The binder covered a mixed surface on the BTB domain of human KCTD7: a hydrophobic patch containing two methionines, flanked by polar loops and acidic side chains.

Target sequence: EVVPLNIGGAHFTTRLSTLRCYEDTMLAAMFSGRHYIPTDSEGRYFIDRDGTHFGDVLNFLRSGDLPPRERVRAVYKEAQYYAIGPLLEQLENMQPLKG

Starting binder, a 79-residue minibinder: QDLFPKNASKAEREKLAAEYKKRVDRLVKKAKDDEAVYLYFFRAEALIAQGEKGKLFKGQQERIQEVLKKLEEAVKRAQ

Predicted starting complex, target first:
């Protein structure tokens, strides 16, 4: 199933399975099928948050890819927001967060 | 101040999670007309589930408290 997203005006499209691949994240809860999700006027599921680094979050969920060093701090803030424990753990082992 | 104490047993975490879920559900119902309440709800659901399983990542206790505070603020705005 393909899911259209609007993250603060940035548009993304991904599979439902990508959004749910890790348990107990905000995205897994939101797209669990248990809850109504508000949409924008175009029918995209809406999250009112800066979407600049959401692509990096999705790439981690898709394939475990990590951002380059210069985006690590910004992506870490998003991983905290979306409660993505595995991503938080990986980023903490990278510069500049590691040390 | 931690909502899921580090040394809590599995039974204690389950009890705390049930209490926090009830609190979140009540706050969400009171704030249902607030445009942002669904985002606070989904974050709370995820964090509480992690706390119940003993898998809260470092620093996420503060996020649970922030989300509960935001829900309470949303209730005030809805009234």
């Amino acid at each position: 199933e393909v899911v259209p997203l609007n993250i603060g005006g940035a548009h993304f499209t991904t599979r439902l399975s990508t959004l749910r691949c890790y348990e107990d994240t905000m995205l897994a809860a939101m797209f669990s099928g248990r809850h109504y999700i508000p949409t924008d006027s175009e029918g995209r599921y809406f999250i009112d948050r800066d979407g600049t680094h959401f692509g990096d979050v999705l790439n981690f969920l898709r394939s475990g890819d990590l951002p380059p060093r210069e985006r690590v701090r910004a992506v870490y803030k998003e991983a905290q927001y979306y409660a993505i424990g595995p991503l938080l753990e990986q980023l903490e082992n990278m510069q500049p967060l590691k040390g | 101040q931690d909502l899921f104490p580090k040394n809590a047993s599995k039974a204690e975490r389950e009890k705390l999670a049930a209490e926090y879920k009830k609190r979140v559900d009540r706050l969400v119902k009171k704030a249902k007309d607030d445009e942002a309440v669904y985002l606070y709800f989904f974050r709370a659901e995820a964090l509480i589930a992690q706390g119940e399983k003993g898998k809260l990542f470092k620093g996420q206790q503060e996020r649970i408290q922030e989300v509960l505070k935001k829900l309470e603020e949303a209730v005030k705005r809805a009234q």

The binder's second helix made most of the contacts, setting Phe42 against target Met26, Ala29, Met30 and His35. The following loop and third helix reached the target between Gln80 and Glu92. All structures, and all gains or losses in binding, were computed rather than measured. Each variant was made from the best design so far, and substitutions always refer to the binder.

The first variant, p.Arg43Val, replaced an arginine that lay against target Met26 and Tyr81 and hydrogen-bonded to the latter's backbone. Predicted engagement of the target persisted essentially unchanged. Valine kept only the Met26 contact, suggesting that the hydrogen bond was dispensable. The starting design was retained.

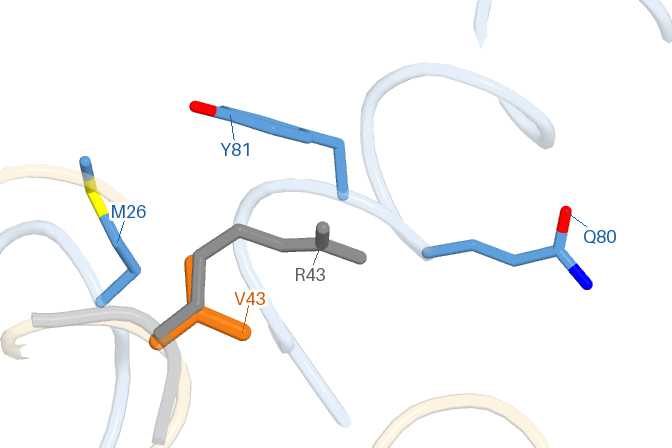
The p.Arg43Val site, with the old side chain gray, the new one orange, and target Met26, Gln80 and Tyr81 blue. Throughout, dashed lines are the polar contacts of just the one model drawn; the discussion ignores those that don't recur across predictions.

In the third helix, p.Arg63Ser replaced an arginine hydrogen-bonded to target Gln80. Binding was expected to stay level with the starting design. Serine made no lasting contact, so this bond also seemed to matter little.

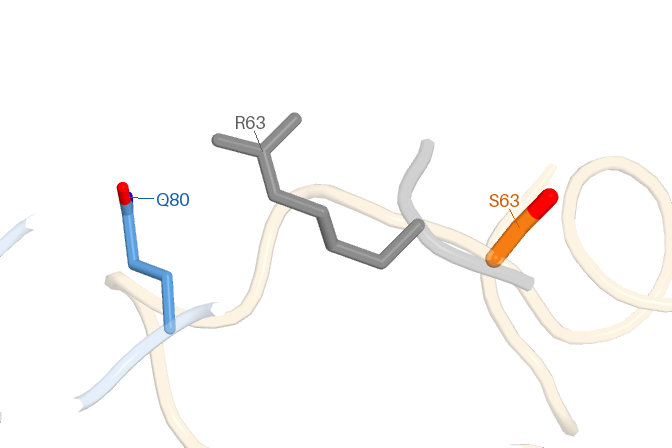
The p.Arg63Ser site with target Gln80.

The variant p.Tyr38Val + p.Phe41Arg + p.Phe57Arg + p.Arg63Ile changed four interface residues. Binder Tyr38 had touched target Pro38 and bonded to the Phe46 backbone, Phe41 had met target His35, Phe57 had covered target Leu88, Glu89 and Glu92, and Arg63 had bonded to target Gln80. The combination was predicted to help binding and became the best design so far. Val38 and Arg41 retained their packing partners, while Ile63 only grazed Gln80. Arg57 lay along target Gly85, Leu88 and Glu89 and formed a salt bridge with Glu92. A long, positive side chain plausibly suited this acidic helix, although no single substitution could be credited.

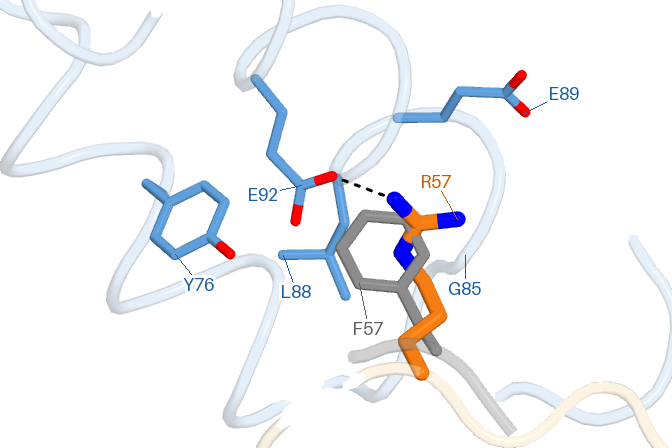
The p.Phe57Arg site with target Tyr76, Gly85, Leu88, Glu89 and Glu92.

In p.Lys21Leu + p.Asp33Lys + p.Glu35Val + p.Leu39His, the first two positions had lacked stable contacts, Glu35 had brushed target Pro38, and Leu39 had rested on target Met26 and Ile47. Modelled engagement waned slightly, and the set was dropped. Val35 met target Pro38 and Phe46, while His39 kept leucine's partners, added target Asp48 and bonded to the Phe46 backbone. Burying a polar histidine may have cost more than the added contacts returned.

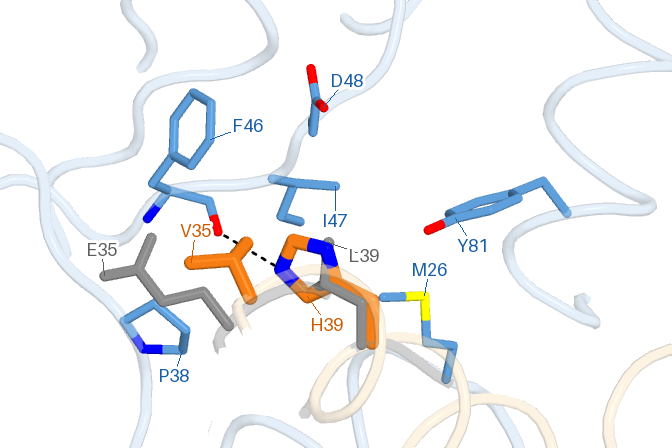
The p.Leu39His + p.Glu35Val sites with target Met26, Pro38, Phe46, Ile47 and Asp48.

With p.Arg57His, which exchanged the arginine paired with target Glu92, binding was expected to match the best design so far. Histidine touched target Leu88 and Glu89 and hydrogen-bonded to Glu92, while binder Lys58 took over the salt bridge, perhaps compensating. Arg57 stayed.

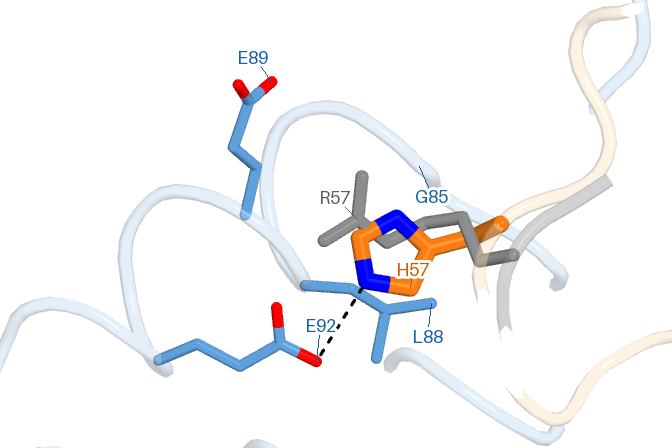
The p.Arg57His site with target Gly85, Leu88, Glu89 and Glu92.

Next came p.Phe42Tyr + p.Glu45Lys + p.Gln50Arg + p.Arg57Asn. Binder Phe42 had occupied the methionine patch, Glu45 had paired with target Arg34 and His35, Gln50 had bonded to the backbones of target Asp24 and Ala83, and Arg57 had bridged to target Glu92. The set was predicted to hinder binding greatly. Tyr42 gained a backbone bond to target Tyr36 but left Met26, Lys45 lost the salt bridge, Arg50 lost both backbone bonds, and Asn57 hydrogen-bonded to target Tyr76 and Glu92. Disturbed central packing, lost bonds and a positive charge near Arg34 could all have contributed.

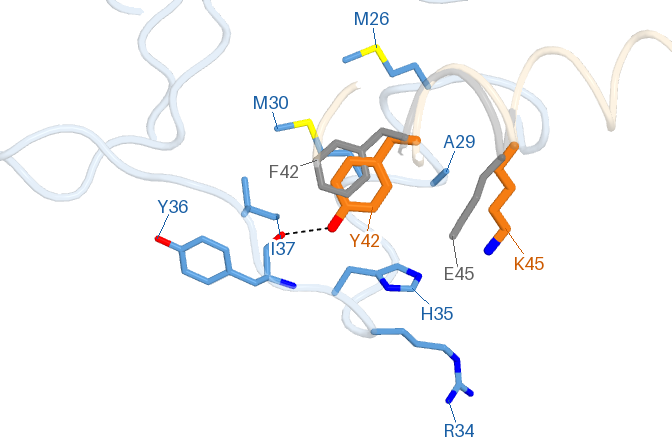
The p.Phe42Tyr + p.Glu45Lys sites with target Met26, Ala29, Met30, Arg34, His35 and Tyr36.

Among the residues replaced in p.Lys21Leu + p.Ile63Asn + p.Glu66Lys + p.Lys70Arg, only Ile63 had reached the target, lightly, at Gln80. Computed engagement remained about the same. None of the new side chains held a contact, consistent with peripheral positions.

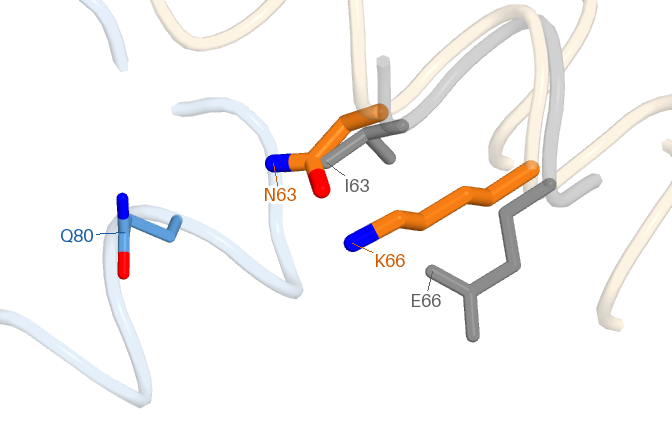
The p.Ile63Asn + p.Glu66Lys sites with target Gln80.

The substitution p.Ile64Leu altered a third-helix residue with no persistent target contact. Binding was expected to increase slightly, and it was carried forward. Leucine also stayed off the target, but binder Gln60 now met target Leu88, perhaps through a small adjustment in helix packing.

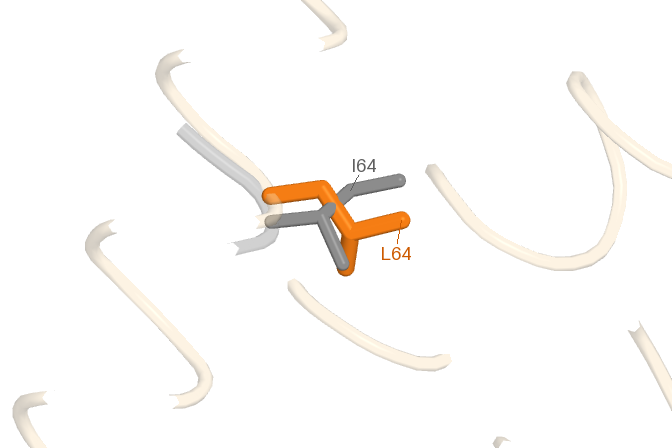
The p.Ile64Leu site, with no target residue near enough to draw.

Tested alone, p.Lys21Leu changed a first-helix residue outside the interface. It was predicted to be binding-neutral. Leucine likewise found no partner on the target, which probably explained the result.

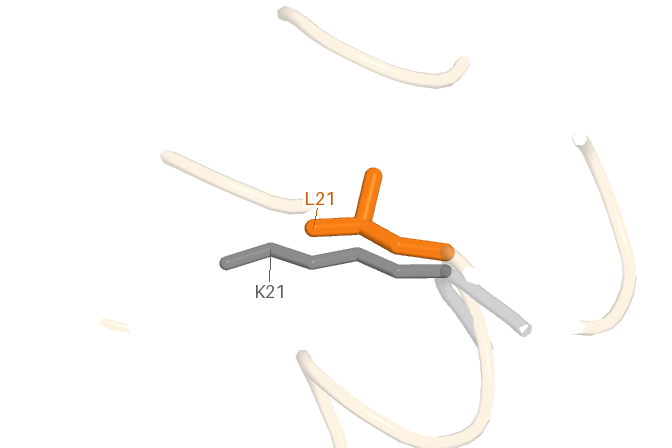
The p.Lys21Leu site, with no target residue in range.

The variant p.Ala49Arg lengthened a side chain resting on target Asp24. Predicted engagement held steady. Arginine formed salt bridges with target Glu23 and Asp24, but exposed ion pairs often barely repay the cost of shedding water and immobilizing a flexible side chain. Ala49 stayed.

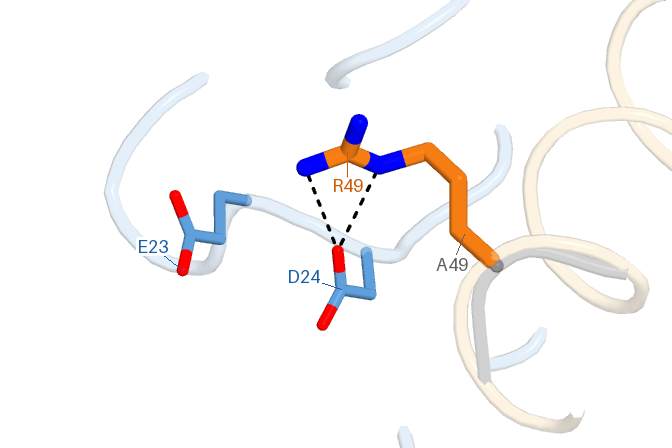
The p.Ala49Arg site with target Glu23 and Asp24.

With p.Ile63Leu, at a residue by then seated against target Gln80, binding was expected to stay level. Leucine only skimmed Gln80, suggesting that a close fit there was unnecessary.

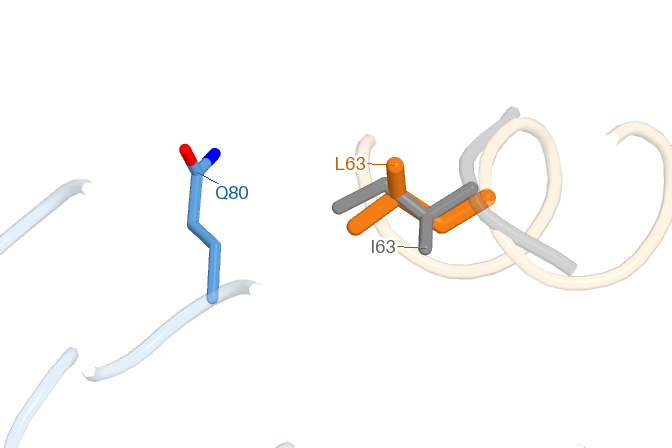
The p.Ile63Leu site with target Gln80.

The substitution p.Lys53Glu reversed a charge that had bridged to target Glu23 and Asp24. For this binder it was computed to be neutral, and it was not kept. Glutamate hardly reached Asp24, but binder Lys55 formed a salt bridge there, possibly covering the loss.

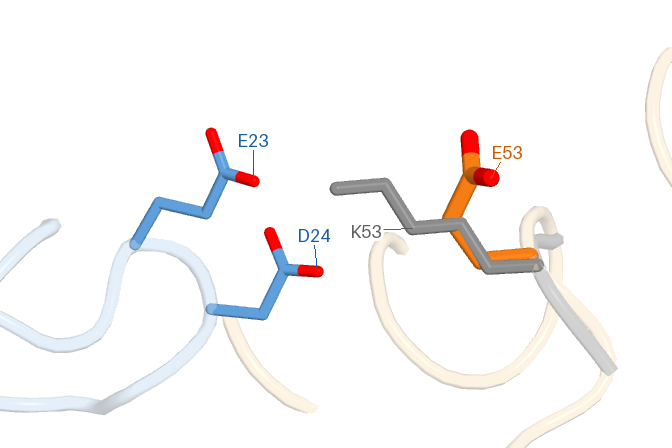
The p.Lys53Glu site with target Glu23 and Asp24.

In the loop before the second helix, p.Lys32Pro replaced a lysine with no regular target partner. Modelled engagement intensified slightly, making this the best design so far. Proline grazed target Tyr36, binder Val38 gained contact with that ring, and binder Glu35 met target Phe46, though close to the like-charged Asp48. Proline restricts the backbone and may have steadied the approach to the helix.

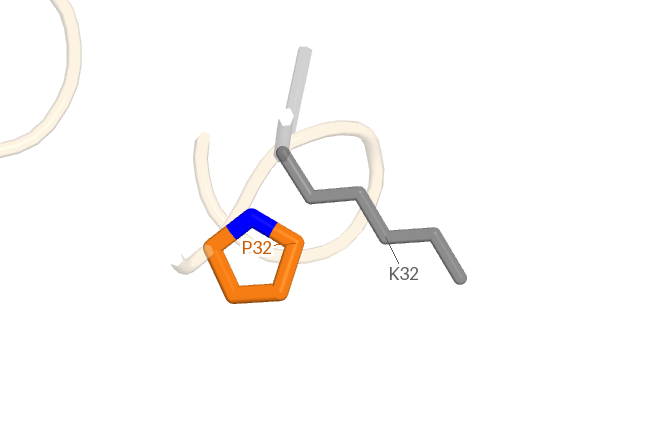
The p.Lys32Pro site, with no target residue drawn.

The variant p.Arg43Trp + p.Glu45Trp + p.Ala46Ser + p.Leu47Val altered the middle of the second helix. Arg43 had contacted target Met26 and Tyr81, Glu45 had met target Ala29, Arg34 and His35, and Ala46 and Leu47 had touched target Thr25 and Ala83, respectively. Binding was expected to decrease sharply. The binder could not be placed reliably, so its new contacts were unknown. Two bulky tryptophans may have kept the helix from seating, though the other substitutions could share the blame.

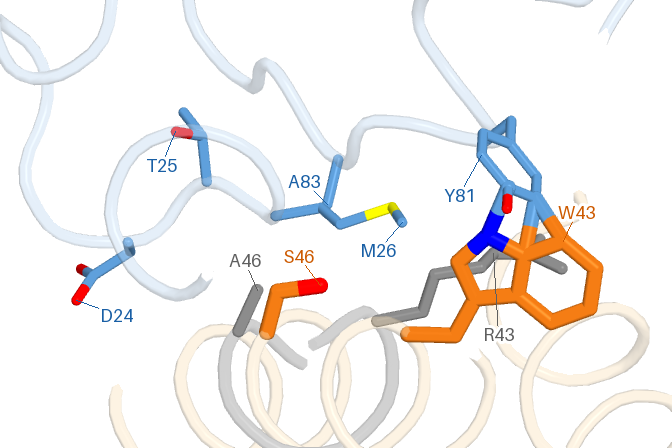
The p.Ala46Ser + p.Arg43Trp sites with target Asp24, Thr25, Met26, Tyr81 and Ala83.

In p.Pro5Asn + p.Val38Ile + p.Ile63Phe + p.Lys70Glu, Val38 had touched target Tyr36 and Pro38, Ile63 had touched target Gln80, and the others had stood clear. The set was predicted to hinder binding. Ile38 kept the same partners and Phe63 added target Tyr81, while binder Arg43 lost its bond to Tyr81 and Glu35 left target Phe46. The larger side chains may have displaced their neighbours, but the cause was not isolated.

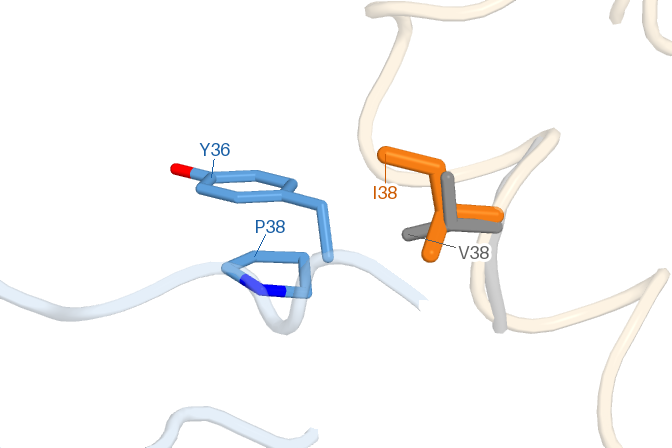
The p.Val38Ile site with target Tyr36 and Pro38.

The substitution p.Ala49Asn changed the alanine lying against target Asp24. Predicted engagement was essentially unaltered. Asparagine kept that contact, and, as with arginine, the position appeared tolerant.

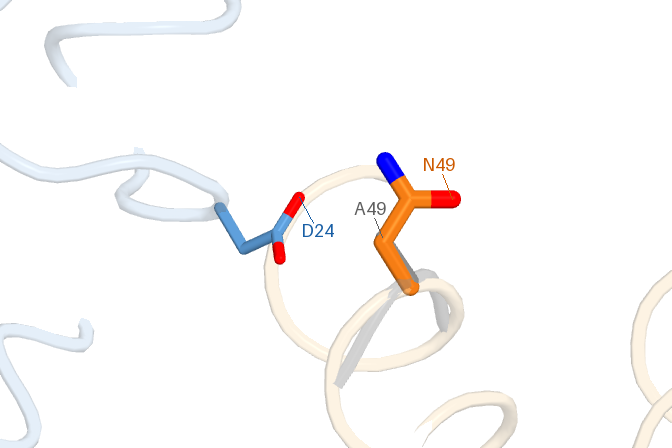
The p.Ala49Asn site with target Asp24.

With p.Ile63Val, which shortened the side chain against target Gln80, binding was expected to remain level. Valine made only glancing contact, again implying that little depended on it.

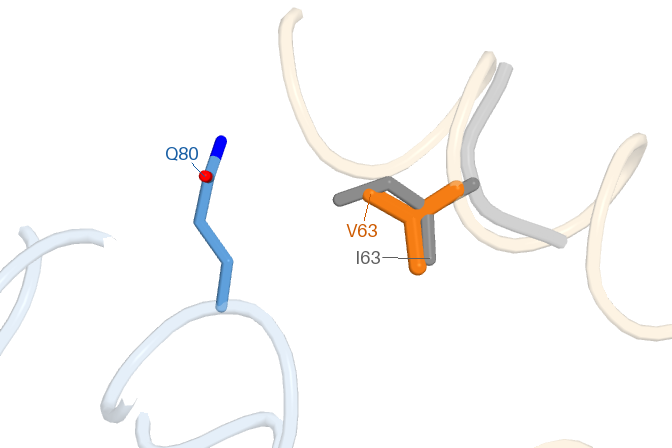
The p.Ile63Val site with target Gln80.

The variant p.Glu45Val replaced the glutamate that touched target Ala29, bridged to Arg34 and hydrogen-bonded to His35. It was predicted to be binding-neutral and was not adopted. Valine retained only the Ala29 contact, so losing these polar bonds was probably not enough to explain the large declines of the sets containing Lys45 or Trp45.

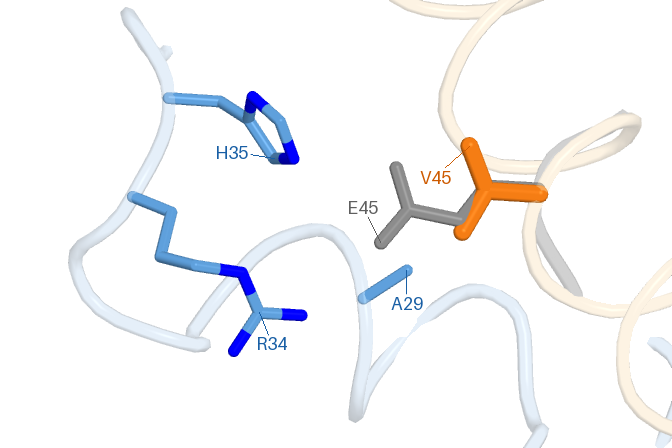
The p.Glu45Val site with target Ala29, Arg34 and His35.

The best design overall carried p.Lys32Pro + p.Tyr38Val + p.Phe41Arg + p.Phe57Arg + p.Arg63Ile + p.Ile64Leu. It was predicted to bind far better than the start, with a confidently modelled interface.

Final sequence: QDLFPKNASKAEREKLAAEYKKRVDRLVKKAPDDEAVVLYRFRAEALIAQGEKGKLRKGQQEILQEVLKKLEEAVKRAQ

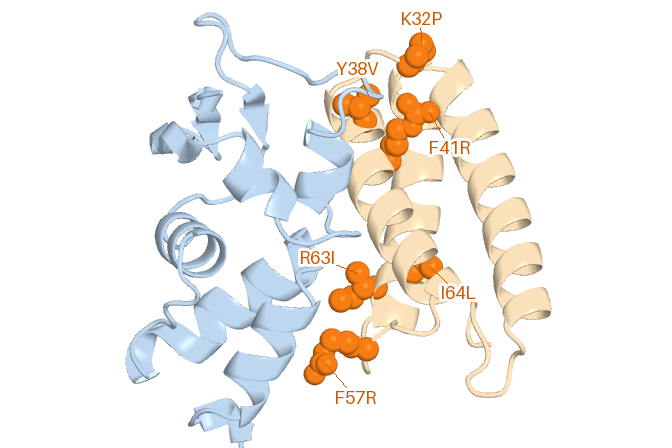
The final complex, with the target pale blue, the binder pale orange, and side chains differing from the start as orange spheres.

The predictions favored an interface carried by the binder's second helix, with Phe42 on the target's methionine patch, Leu39 on target Ile47, small Ala46 against target Thr25, Leu47 on target Ala83, and Gln50 bonding to the target backbone. These positions were changed only in groups, so their individual needs remained inferences. The favored designs also had compact Val38 beside target Pro38 and Arg57 facing target Glu92, where histidine served about equally well. Pro32 and Leu64 each added a little, apparently indirectly.

Binder positions 43, 45, 49, 53 and 63 tolerated the single substitutions tried, and extra salt bridges to target Glu23 and Asp24 brought no predicted gain. The predictions most strongly disfavored combinations that put tryptophans in the middle of the second helix, or that disturbed Phe42 and Gln50 while placing lysine near target Arg34. They also went against the set enlarging positions 38 and 63 and, slightly, the one making position 39 polar.